The binder covers a face of the target, a DUF4783 domain-containing protein from Bacteroidota, that is built mostly from beta strands, with a little loop and helix at the margins. Acidic and basic side chains share this surface with leucine, methionine and aromatic rings.

Target sequence: MKCFDTPQKFALPLLALLFLSASADLSSISGYISTGNAKGLSAHFDNLVELHLDDQEGTFSRTQAEQIMKDFFRQYPPRTFSFLQDGISEGANMQYAIGTYVSGSRKFRTYVYLKKRNGQMLIQELSFQYE

Starting binder, an antibody Fv: VH: EVQLVESGGSVVQPGRALRLSCAASGITISDYNMYWVRQAPGKGLEWLGYIRRGSGRTYYADSVKGRFTISRDNSKNTLYLQMNSLRIEDTAVYYCAKFPEMGFFEDREVGVWGQGTTVTVSS VL: QSVLTQPRSVSGSPGQSVTISCTGTSSDVNLIYYVSWYQQHPGKAPKFMIYDVSDRPSGVPDRFSGSKSGNTASLIISGLQAEDEADYYCSSLLANDRYVFGGGTQLTVL

Predicted starting complex, target first:
Amino acid sequence: MKCFDTPQKFALPLLALLFLSASADLSSISGYISTGNAKGLSAHFDNLVELHLDDQEGTFSRTQAEQIMKDFFRQYPPRTFSFLQDGISEGANMQYAIGTYVSGSRKFRTYVYLKKRNGQMLIQELSFQYE
Amino acid sequence: EVQLVESGGSVVQPGRALRLSCAASGITISDYNMYWVRQAPGKGLEWLGYIRRGSGRTYYADSVKGRFTISRDNSKNTLYLQMNSLRIEDTAVYYCAKFPEMGFFEDREVGVWGQGTTVTVSS
Amino acid sequence: QSVLTQPRSVSGSPGQSVTISCTGTSSDVNLIYYVSWYQQHPGKAPKFMIYDVSDRPSGVPDRFSGSKSGNTASLIISGLQAEDEADYYCSSLLANDRYVFGGGTQLTVL
């Protein structure tokens, strides 16, 4: 019936990617994901966030997304998480990061997309694709 | 250039069904959320629903939920709106559209409307 | 009840600026997060002028700009031209990928 919406997320430009840190936000985000801290993570959400999870997809308010992530971390407690790569595009207004999330024997590819809002990089999209 | 062209609008009686088509060029429609919007004569714009990129999951406005169905045929790059149990208040110009989207992917900033196709429901 | 409130009409003279407001109500939806603006000439399809509050699509003149303050988004049209006479709609993206539209504003260029 419905398929998980995944292929388009990896059609990123083949530009030469410079490593740039977005105000150390990726370190904090990684820490909150690694510890299953939905409240801490949601402080980095935009007002609307697109989520792609195992059984949830769509656009949610920050508060809805926080609760959804809380349920996700409860269902799939993090064993390990780290970002493997990131990149910045479009005049440093946008950033992506890709990581690996392990919960028990399950492995998810994690995608985080951020856009600059008033000088701060906020999460607009967060995806956990079961491998 | 991205183009959307609607077709299938006609004059029909209440209770009948009608299928609208939206042929896309310049994009692959399964890569983007695609929307249906209508505009009754002399009225504003009304969002009807959408089909989600990739998965094809659909959502509908309460006004049409249960009567209208959005689908797509990826091999023809065509979006459809199946309208059942048509009512006089469904009389409108029907548009398909691609809205600018959140996310970091090709052509996310591109928004386009079709030219519209007119549906008239009258006895 | 309308979720997004726009003035029914606004007017201005050529070369001047006008502002069209779009305000969320407080009942069920009163937040303006991902606002877009559309221009519609009579008998024509709408055209995107602004998305995500202030971002301008390629090909839209920079005399069209958008902003937000609190629960009100604004479309500002400077250097008003006769061709700007049209209906203008706002929309807001809500949770669950729903969009709501304002009722529209008729701009008259005097």

Every complex described here is a computer model, and every binding outcome is a prediction drawn from those models rather than a measurement. Residues are numbered sequentially along each chain, without an antibody numbering scheme. Each step mutates the parent sequence, meaning the best design so far, and is compared with it.

## Step 1: heavy-chain position 56

Q: Is heavy-chain Gly56 to Ala predicted to weaken or strengthen the binder's grip on the target?

A: Neither; the predicted grip is essentially unchanged. This CDR-H2 position makes no steady contact as glycine or alanine, so the added methyl group seems to have little to act on. Heavy-chain Ser55 loses its hydrogen bond to target Glu57, while heavy-chain Phe104 picks up target Gln95. The parent sequence stays.

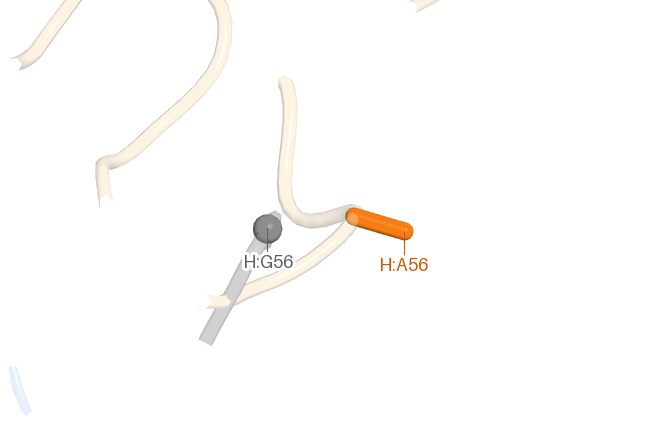
Heavy-chain Gly56 to Ala, with the old side chain gray and the new one orange; target residues, blue in these close-ups, are too distant to appear here. Each close-up shows one of several predicted models, with close polar atoms joined by dashes; a bond that most other predictions lack is treated as absent in the text.

## Step 2: light-chain position 95

Q: Could light-chain Ala95 to Pro boost affinity for the target?

A: Yes, a large boost is predicted. In CDR-L3, alanine rests on target Phe60, whereas proline lies against target Leu48 and Ser61, and the binder shifts its position. Light-chain Leu93 now meets target Thr59 and light-chain Asn96 hydrogen bonds to target Gln64, though heavy-chain Arg52 loses its bond to target His52. Proline's ring may both stiffen the loop and offer more nonpolar surface. This variant becomes the parent sequence.

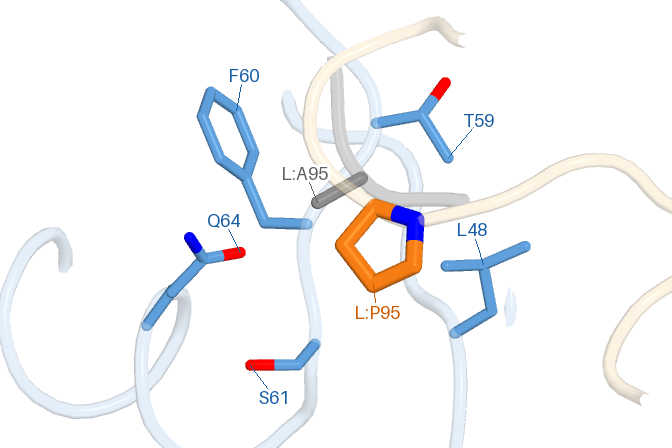
Light-chain Ala95 to Pro, with target Leu48, Thr59, Phe60, Ser61 and Gln64.

## Step 3: heavy-chain positions 102 and 103

Q: Does heavy-chain Met102 to Asp, together with Gly103 to Phe, improve predicted binding, or is the pair a liability?

A: It's a major liability in the model. In the parent's CDR-H3, Met102 leans on target Lys115 and Gln124, and Gly103 just grazes target Met94. The variant has no reliable placement, so its contacts cannot be read. A short acid in place of methionine, or a bulky ring in place of glycine, could be responsible. Neither is kept.

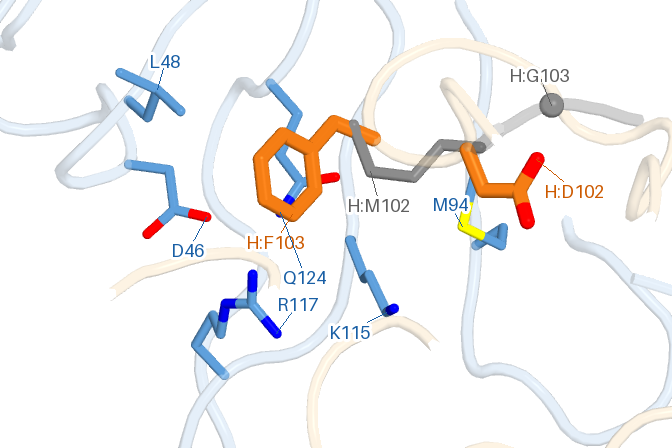
Heavy-chain Met102 to Asp and Gly103 to Phe, overlaid on the parent's pose near target Met94, Lys115 and Gln124.

## Step 4: heavy-chain positions 101 and 102

Q: How would you tag predicted binding for heavy-chain Glu101 to Asp with Met102 to Arg: better, worse or tie?

A: Better. Position 101 has no steady contact before or after. Arg102 keeps methionine's contact with target Gln124, gives up Lys115, and both lies against Leu48 and hydrogen bonds to its backbone. Light-chain Pro95 also gains target Phe60. Arginine's long stem and hydrogen-bonding tip plausibly suit this partly polar spot, but the mutations arrive together and neither can take sole credit. Both enter the parent sequence.

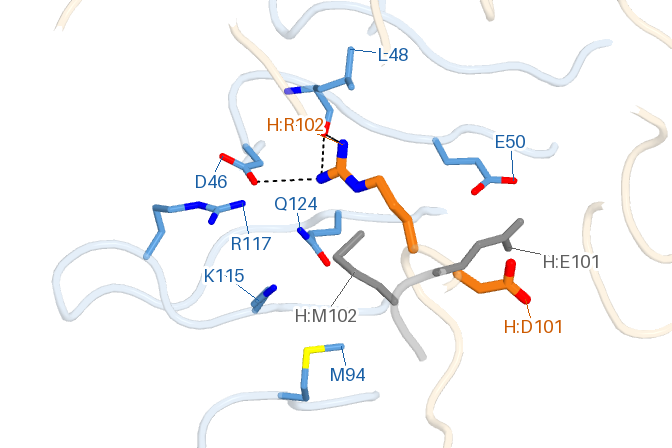
Heavy-chain Glu101 to Asp and Met102 to Arg, with target Leu48, Glu50, Lys115 and Gln124.

## Step 5: light-chain position 33

Q: In which direction does light-chain Tyr33 to Phe push predicted binding?

A: Downward. Either ring in CDR-L1 sits against target Asn47 and Leu48, and the only noted loss is elsewhere, between light-chain Pro95 and target Phe60. The contacts do not explain why removing the hydroxyl matters. Tyrosine stays.

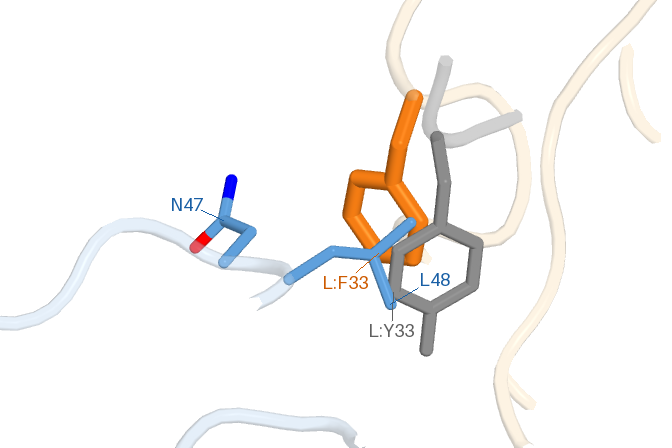
Light-chain Tyr33 to Phe, beside target Asn47 and Leu48.

## Step 6: heavy-chain positions 102 and 103

Q: Would heavy-chain Arg102 to Pro with Gly103 to Ser weaken or strengthen the modeled grip?

A: The pair weakens it greatly, and the model finds no dependable binding arrangement. Proline cannot reproduce arginine's hydrogen bond to the backbone of target Leu48 and has much less reach toward Gln124. Serine adds bulk where glycine only skims target Tyr113 and Gln124. Either could distort CDR-H3, and both are dropped.

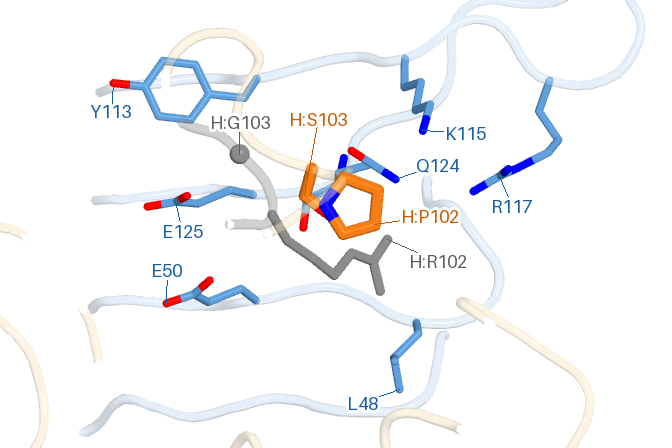
Heavy-chain Arg102 to Pro and Gly103 to Ser, overlaid on the parent's pose near target Leu48, Tyr113 and Gln124.

## Step 7: heavy-chain position 52

Q: Could heavy-chain Arg52 to Asn raise affinity?

A: No, it is predicted to reduce binding sharply. This CDR-H2 arginine forms salt bridges with target Glu50 and Glu57, while the shorter, neutral asparagine hardly reaches Glu57. Heavy-chain Ser55 and Arg57 lose contact with that glutamate too, and heavy-chain Arg53 switches to it from target Glu125. The acidic patch appears to need a long, positive partner. The parent sequence stands.

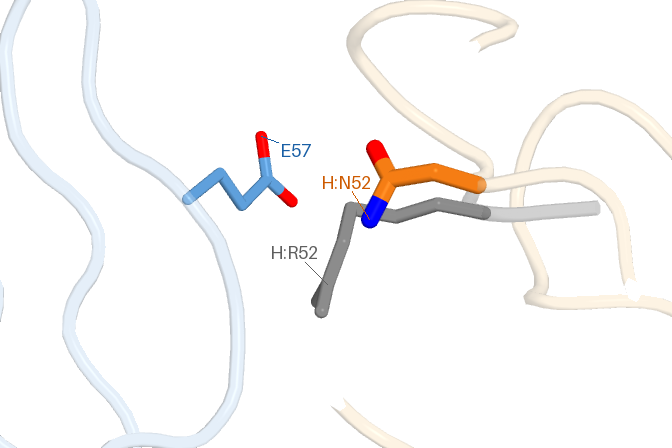
Heavy-chain Arg52 to Asn near target Glu57, with the old binder overlaid on the new pose.

## Step 8: heavy-chain position 52

Q: Is heavy-chain Arg52 to His an improvement or a liability for predicted binding?

A: It's a serious liability. Histidine hydrogen bonds to target Glu50 and rests against target His52 and Glu57, but arginine's salt bridges are gone, as is the contact of light-chain Pro95 with target Phe60. Histidine is mostly uncharged at neutral pH, which suggests that merely touching these acids is not enough. Arginine remains.

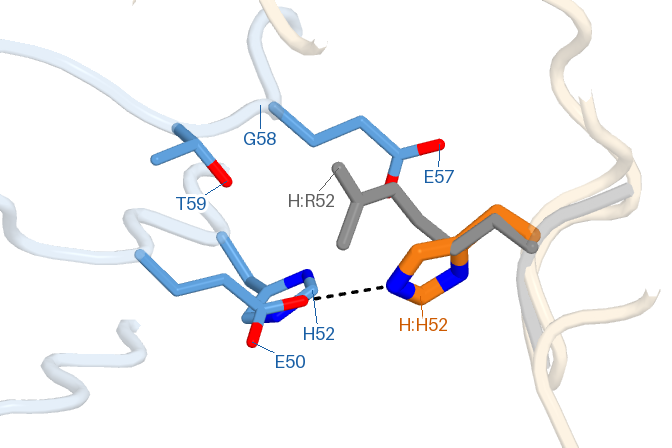
Heavy-chain Arg52 to His, with target Glu50, His52 and Glu57.

## Step 9: heavy-chain position 50

Q: Better, worse or tie: which tag fits the prediction for heavy-chain Tyr50 to Leu?

A: Worse, by a wide margin. The CDR-H2 tyrosine only brushes target Thr59, and leucine makes no steady contact. However, heavy-chain Arg52 and Arg57 stop nestling against target Glu57, and light-chain Pro95 leaves target Phe60. The aromatic ring may brace the neighboring loops, so a residue can matter while scarcely meeting the target. Tyrosine is retained.

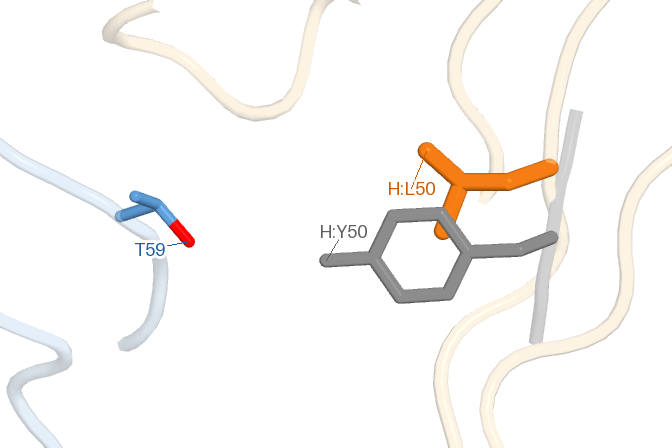
Heavy-chain Tyr50 to Leu, near target Thr59.

## Step 10: light-chain position 97

Q: Which way does light-chain Asp97 to Asn move computed binding?

A: Steeply downward. In CDR-L3, aspartate fits against target Gly58 and Thr59 and hydrogen bonds to both the backbone and side chain of Thr59. Asparagine keeps Gly58 and the backbone bond but loses the side-chain bond. Light-chain Tyr34 gains contacts, while heavy-chain Arg57, heavy-chain Arg102 and light-chain Pro95 shed some. A charged carboxylate probably holds the threonine more firmly than an amide of similar size. The mutation is discarded.

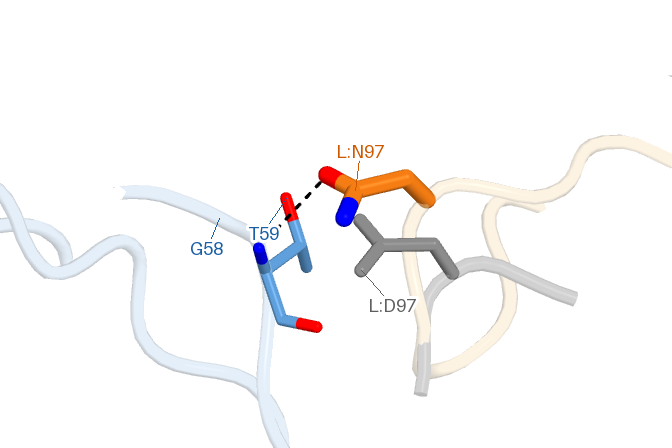
Light-chain Asp97 to Asn, with target Gly58 and Thr59.

## Step 11: heavy-chain position 52

Q: Is heavy-chain Arg52 to Ile expected to loosen or tighten the grip?

A: It is expected to loosen it drastically, and no trustworthy complex emerges. Isoleucine offers target Glu50 and Glu57 neither charge nor side-chain hydrogen bonds. Alongside asparagine and histidine, this points to arginine's positive charge and reach as the likely requirement. The parent sequence is unchanged.

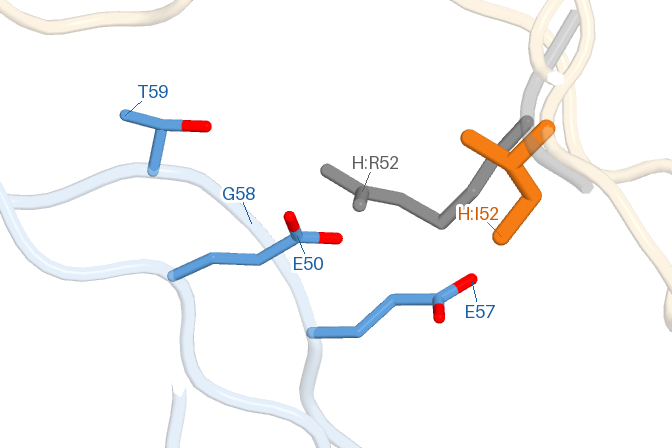
Heavy-chain Arg52 to Ile, overlaid on the parent's pose near target Glu50 and Glu57.

## Step 12: light-chain position 52

Q: Might light-chain Asp52 to Ser boost affinity?

A: No, predicted binding falls heavily. This CDR-L2 aspartate forms salt bridges with target Lys115 and Arg117, whereas serine holds no steady contact. Farther away, heavy-chain Arg52 loses its salt bridge to target Glu57 and light-chain Tyr33 slips off target Leu48, although light-chain Tyr34 gains it. Pairing with the basic patch seems to help seat the whole binder. Aspartate stays.

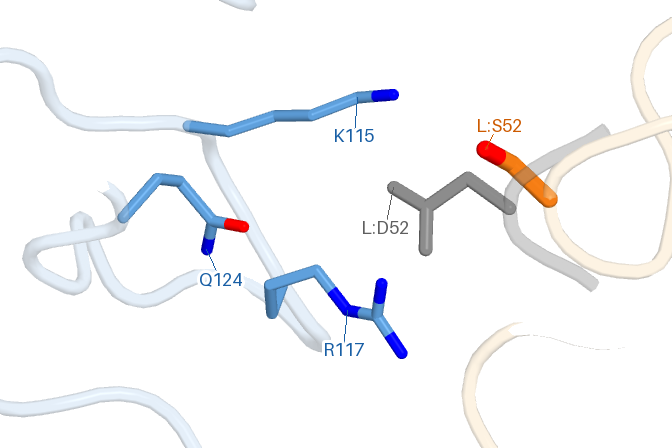
Light-chain Asp52 to Ser, with target Lys115, Arg117 and Gln124.

## Step 13: heavy-chain position 109

Q: Does heavy-chain Glu109 to Gln improve modeled binding, or is it a liability?

A: It improves modeled binding. The CDR-H3 glutamate has no steady contact, and glutamine only grazes target Met94. Elsewhere, heavy-chain Arg102 gains a hydrogen bond to target Thr59 and heavy-chain Phe104 extends to target Gly87, though heavy-chain Asp101 comes close to the like charge of target Glu50. The benefit looks indirect: removing a negative charge may let the loop settle differently. This variant becomes the parent sequence.

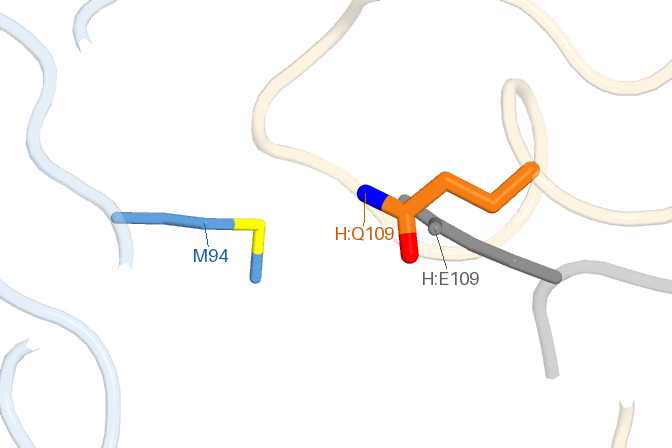
Heavy-chain Glu109 to Gln, near target Met94.

## Step 14: light-chain position 97

Q: Which tag does the prediction give light-chain Asp97 to Leu: better, worse or tie?

A: Worse, and greatly so. Leucine still touches target Thr59 but loses Gly58 and all of aspartate's hydrogen bonds. Heavy-chain Arg102 also lets go of target Glu50, Thr59 and Tyr113, returning to the Leu48 backbone. As with asparagine, filling the space apparently cannot replace the carboxylate. Aspartate is kept.

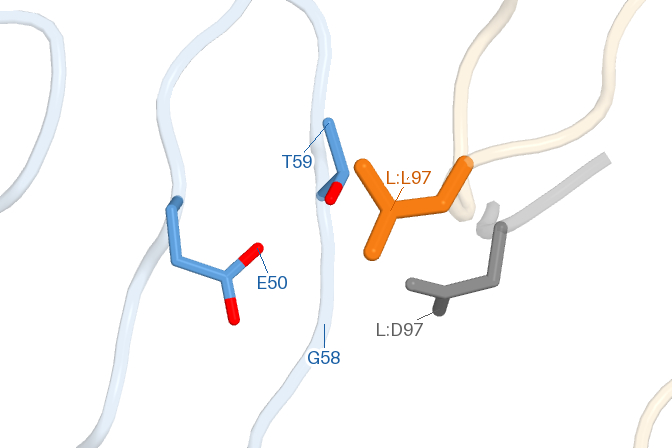
Light-chain Asp97 to Leu, with target Glu50, Gly58 and Thr59.

## Step 15: heavy-chain position 103 and light-chain position 93

Q: Where do heavy-chain Gly103 to Val and light-chain Leu93 to Ile together push predicted binding?

A: Far downward. Valine presses on target Met94 and Tyr113, which glycine only skims, while isoleucine keeps leucine's contact with target Leu48 but loses Thr59. Heavy-chain Arg102 loses its salt bridge to target Glu50 and its contacts with Tyr113 and Gln124. Valine may crowd the arginine out, but the isoleucine could also be at fault. Neither is carried forward.

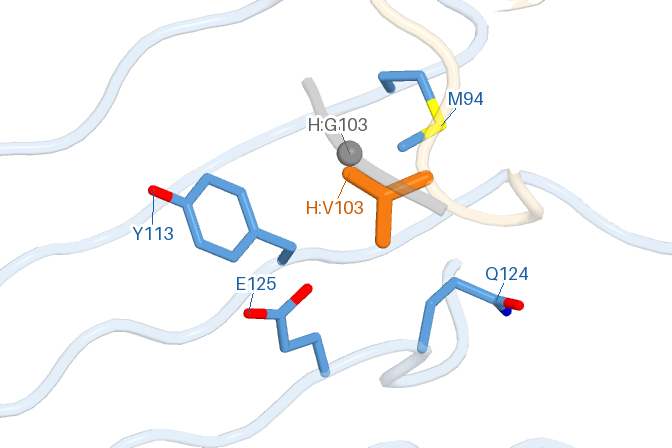
Heavy-chain Gly103 to Val, with target Met94, Tyr113, Gln124 and Glu125.

## Step 16: heavy-chain position 57

Q: Does heavy-chain Arg57 to Ser weaken or strengthen the computed grip?

A: Neither; it is about the same. In CDR-H2, arginine lies along target Glu57 and forms a salt bridge with it, and serine substitutes a hydrogen bond. Heavy-chain Arg102 loses its bond to target Thr59. With heavy-chain Arg52 still nearby, this additional positive charge seems dispensable. The parent sequence stays.

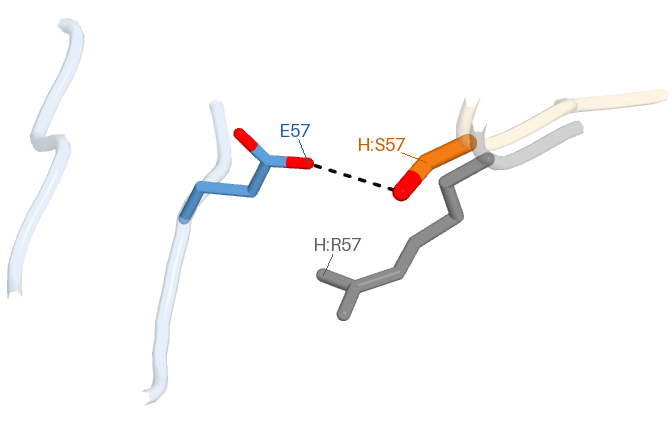
Heavy-chain Arg57 to Ser, beside target Glu57.

## The resulting design

The best design is the one from step 13, carrying light-chain Ala95 to Pro and heavy-chain Glu101 to Asp, Met102 to Arg and Glu109 to Gln. It is predicted to bind far better than the starting binder, and its interface is modeled with confidence.

Final sequence: VH: EVQLVESGGSVVQPGRALRLSCAASGITISDYNMYWVRQAPGKGLEWLGYIRRGSGRTYYADSVKGRFTISRDNSKNTLYLQMNSLRIEDTAVYYCAKFPDRGFFEDRQVGVWGQGTTVTVSS VL: QSVLTQPRSVSGSPGQSVTISCTGTSSDVNLIYYVSWYQQHPGKAPKFMIYDVSDRPSGVPDRFSGSKSGNTASLIISGLQAEDEADYYCSSLLPNDRYVFGGGTQLTVL

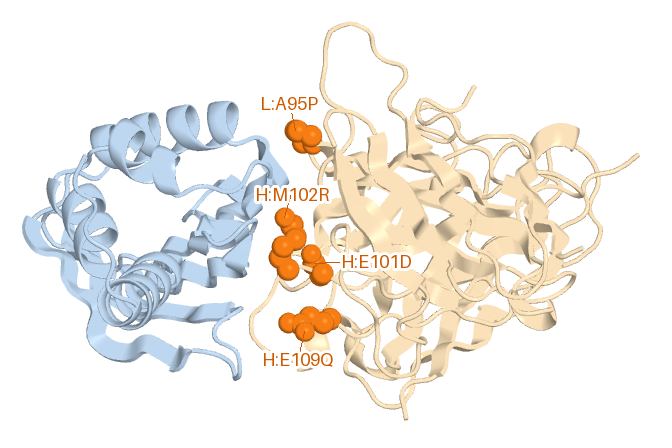
The final complex, with the target pale blue, the binder pale orange and side chains that differ from the start as orange spheres.

## What the predictions favor

The predictions favor matching each charged patch on the target. Its acidic Glu50, Glu57 and Glu125 are met by arginines, with heavy-chain position 52 tolerating none of the replacements tried and position 57 accepting serine. Its basic Lys115 and Arg117 favor aspartate at light-chain position 52. Between the patches, target Thr59 favors the hydrogen bonds of light-chain Asp97, and heavy-chain Arg102 spans target Glu50, Thr59, Tyr113 and Gln124.

Around target Leu48, the models favor light-chain Pro95 and Tyr33, with light-chain Leu93 alongside. Heavy-chain Phe104 covers target Met94, Tyr96 and Tyr113, though it is never varied. At the margins, aromatic tyrosine is preferred at heavy-chain position 50 and neutral glutamine at heavy-chain position 109.

The predictions argue against neutralizing heavy-chain Arg52 or light-chain Asp52 and Asp97, even with a similar shape, and against assuming that a residue with little contact is free to change. They also counsel caution about enlarging heavy-chain Gly103: every such variant is predicted to bind much worse, although each carries another mutation.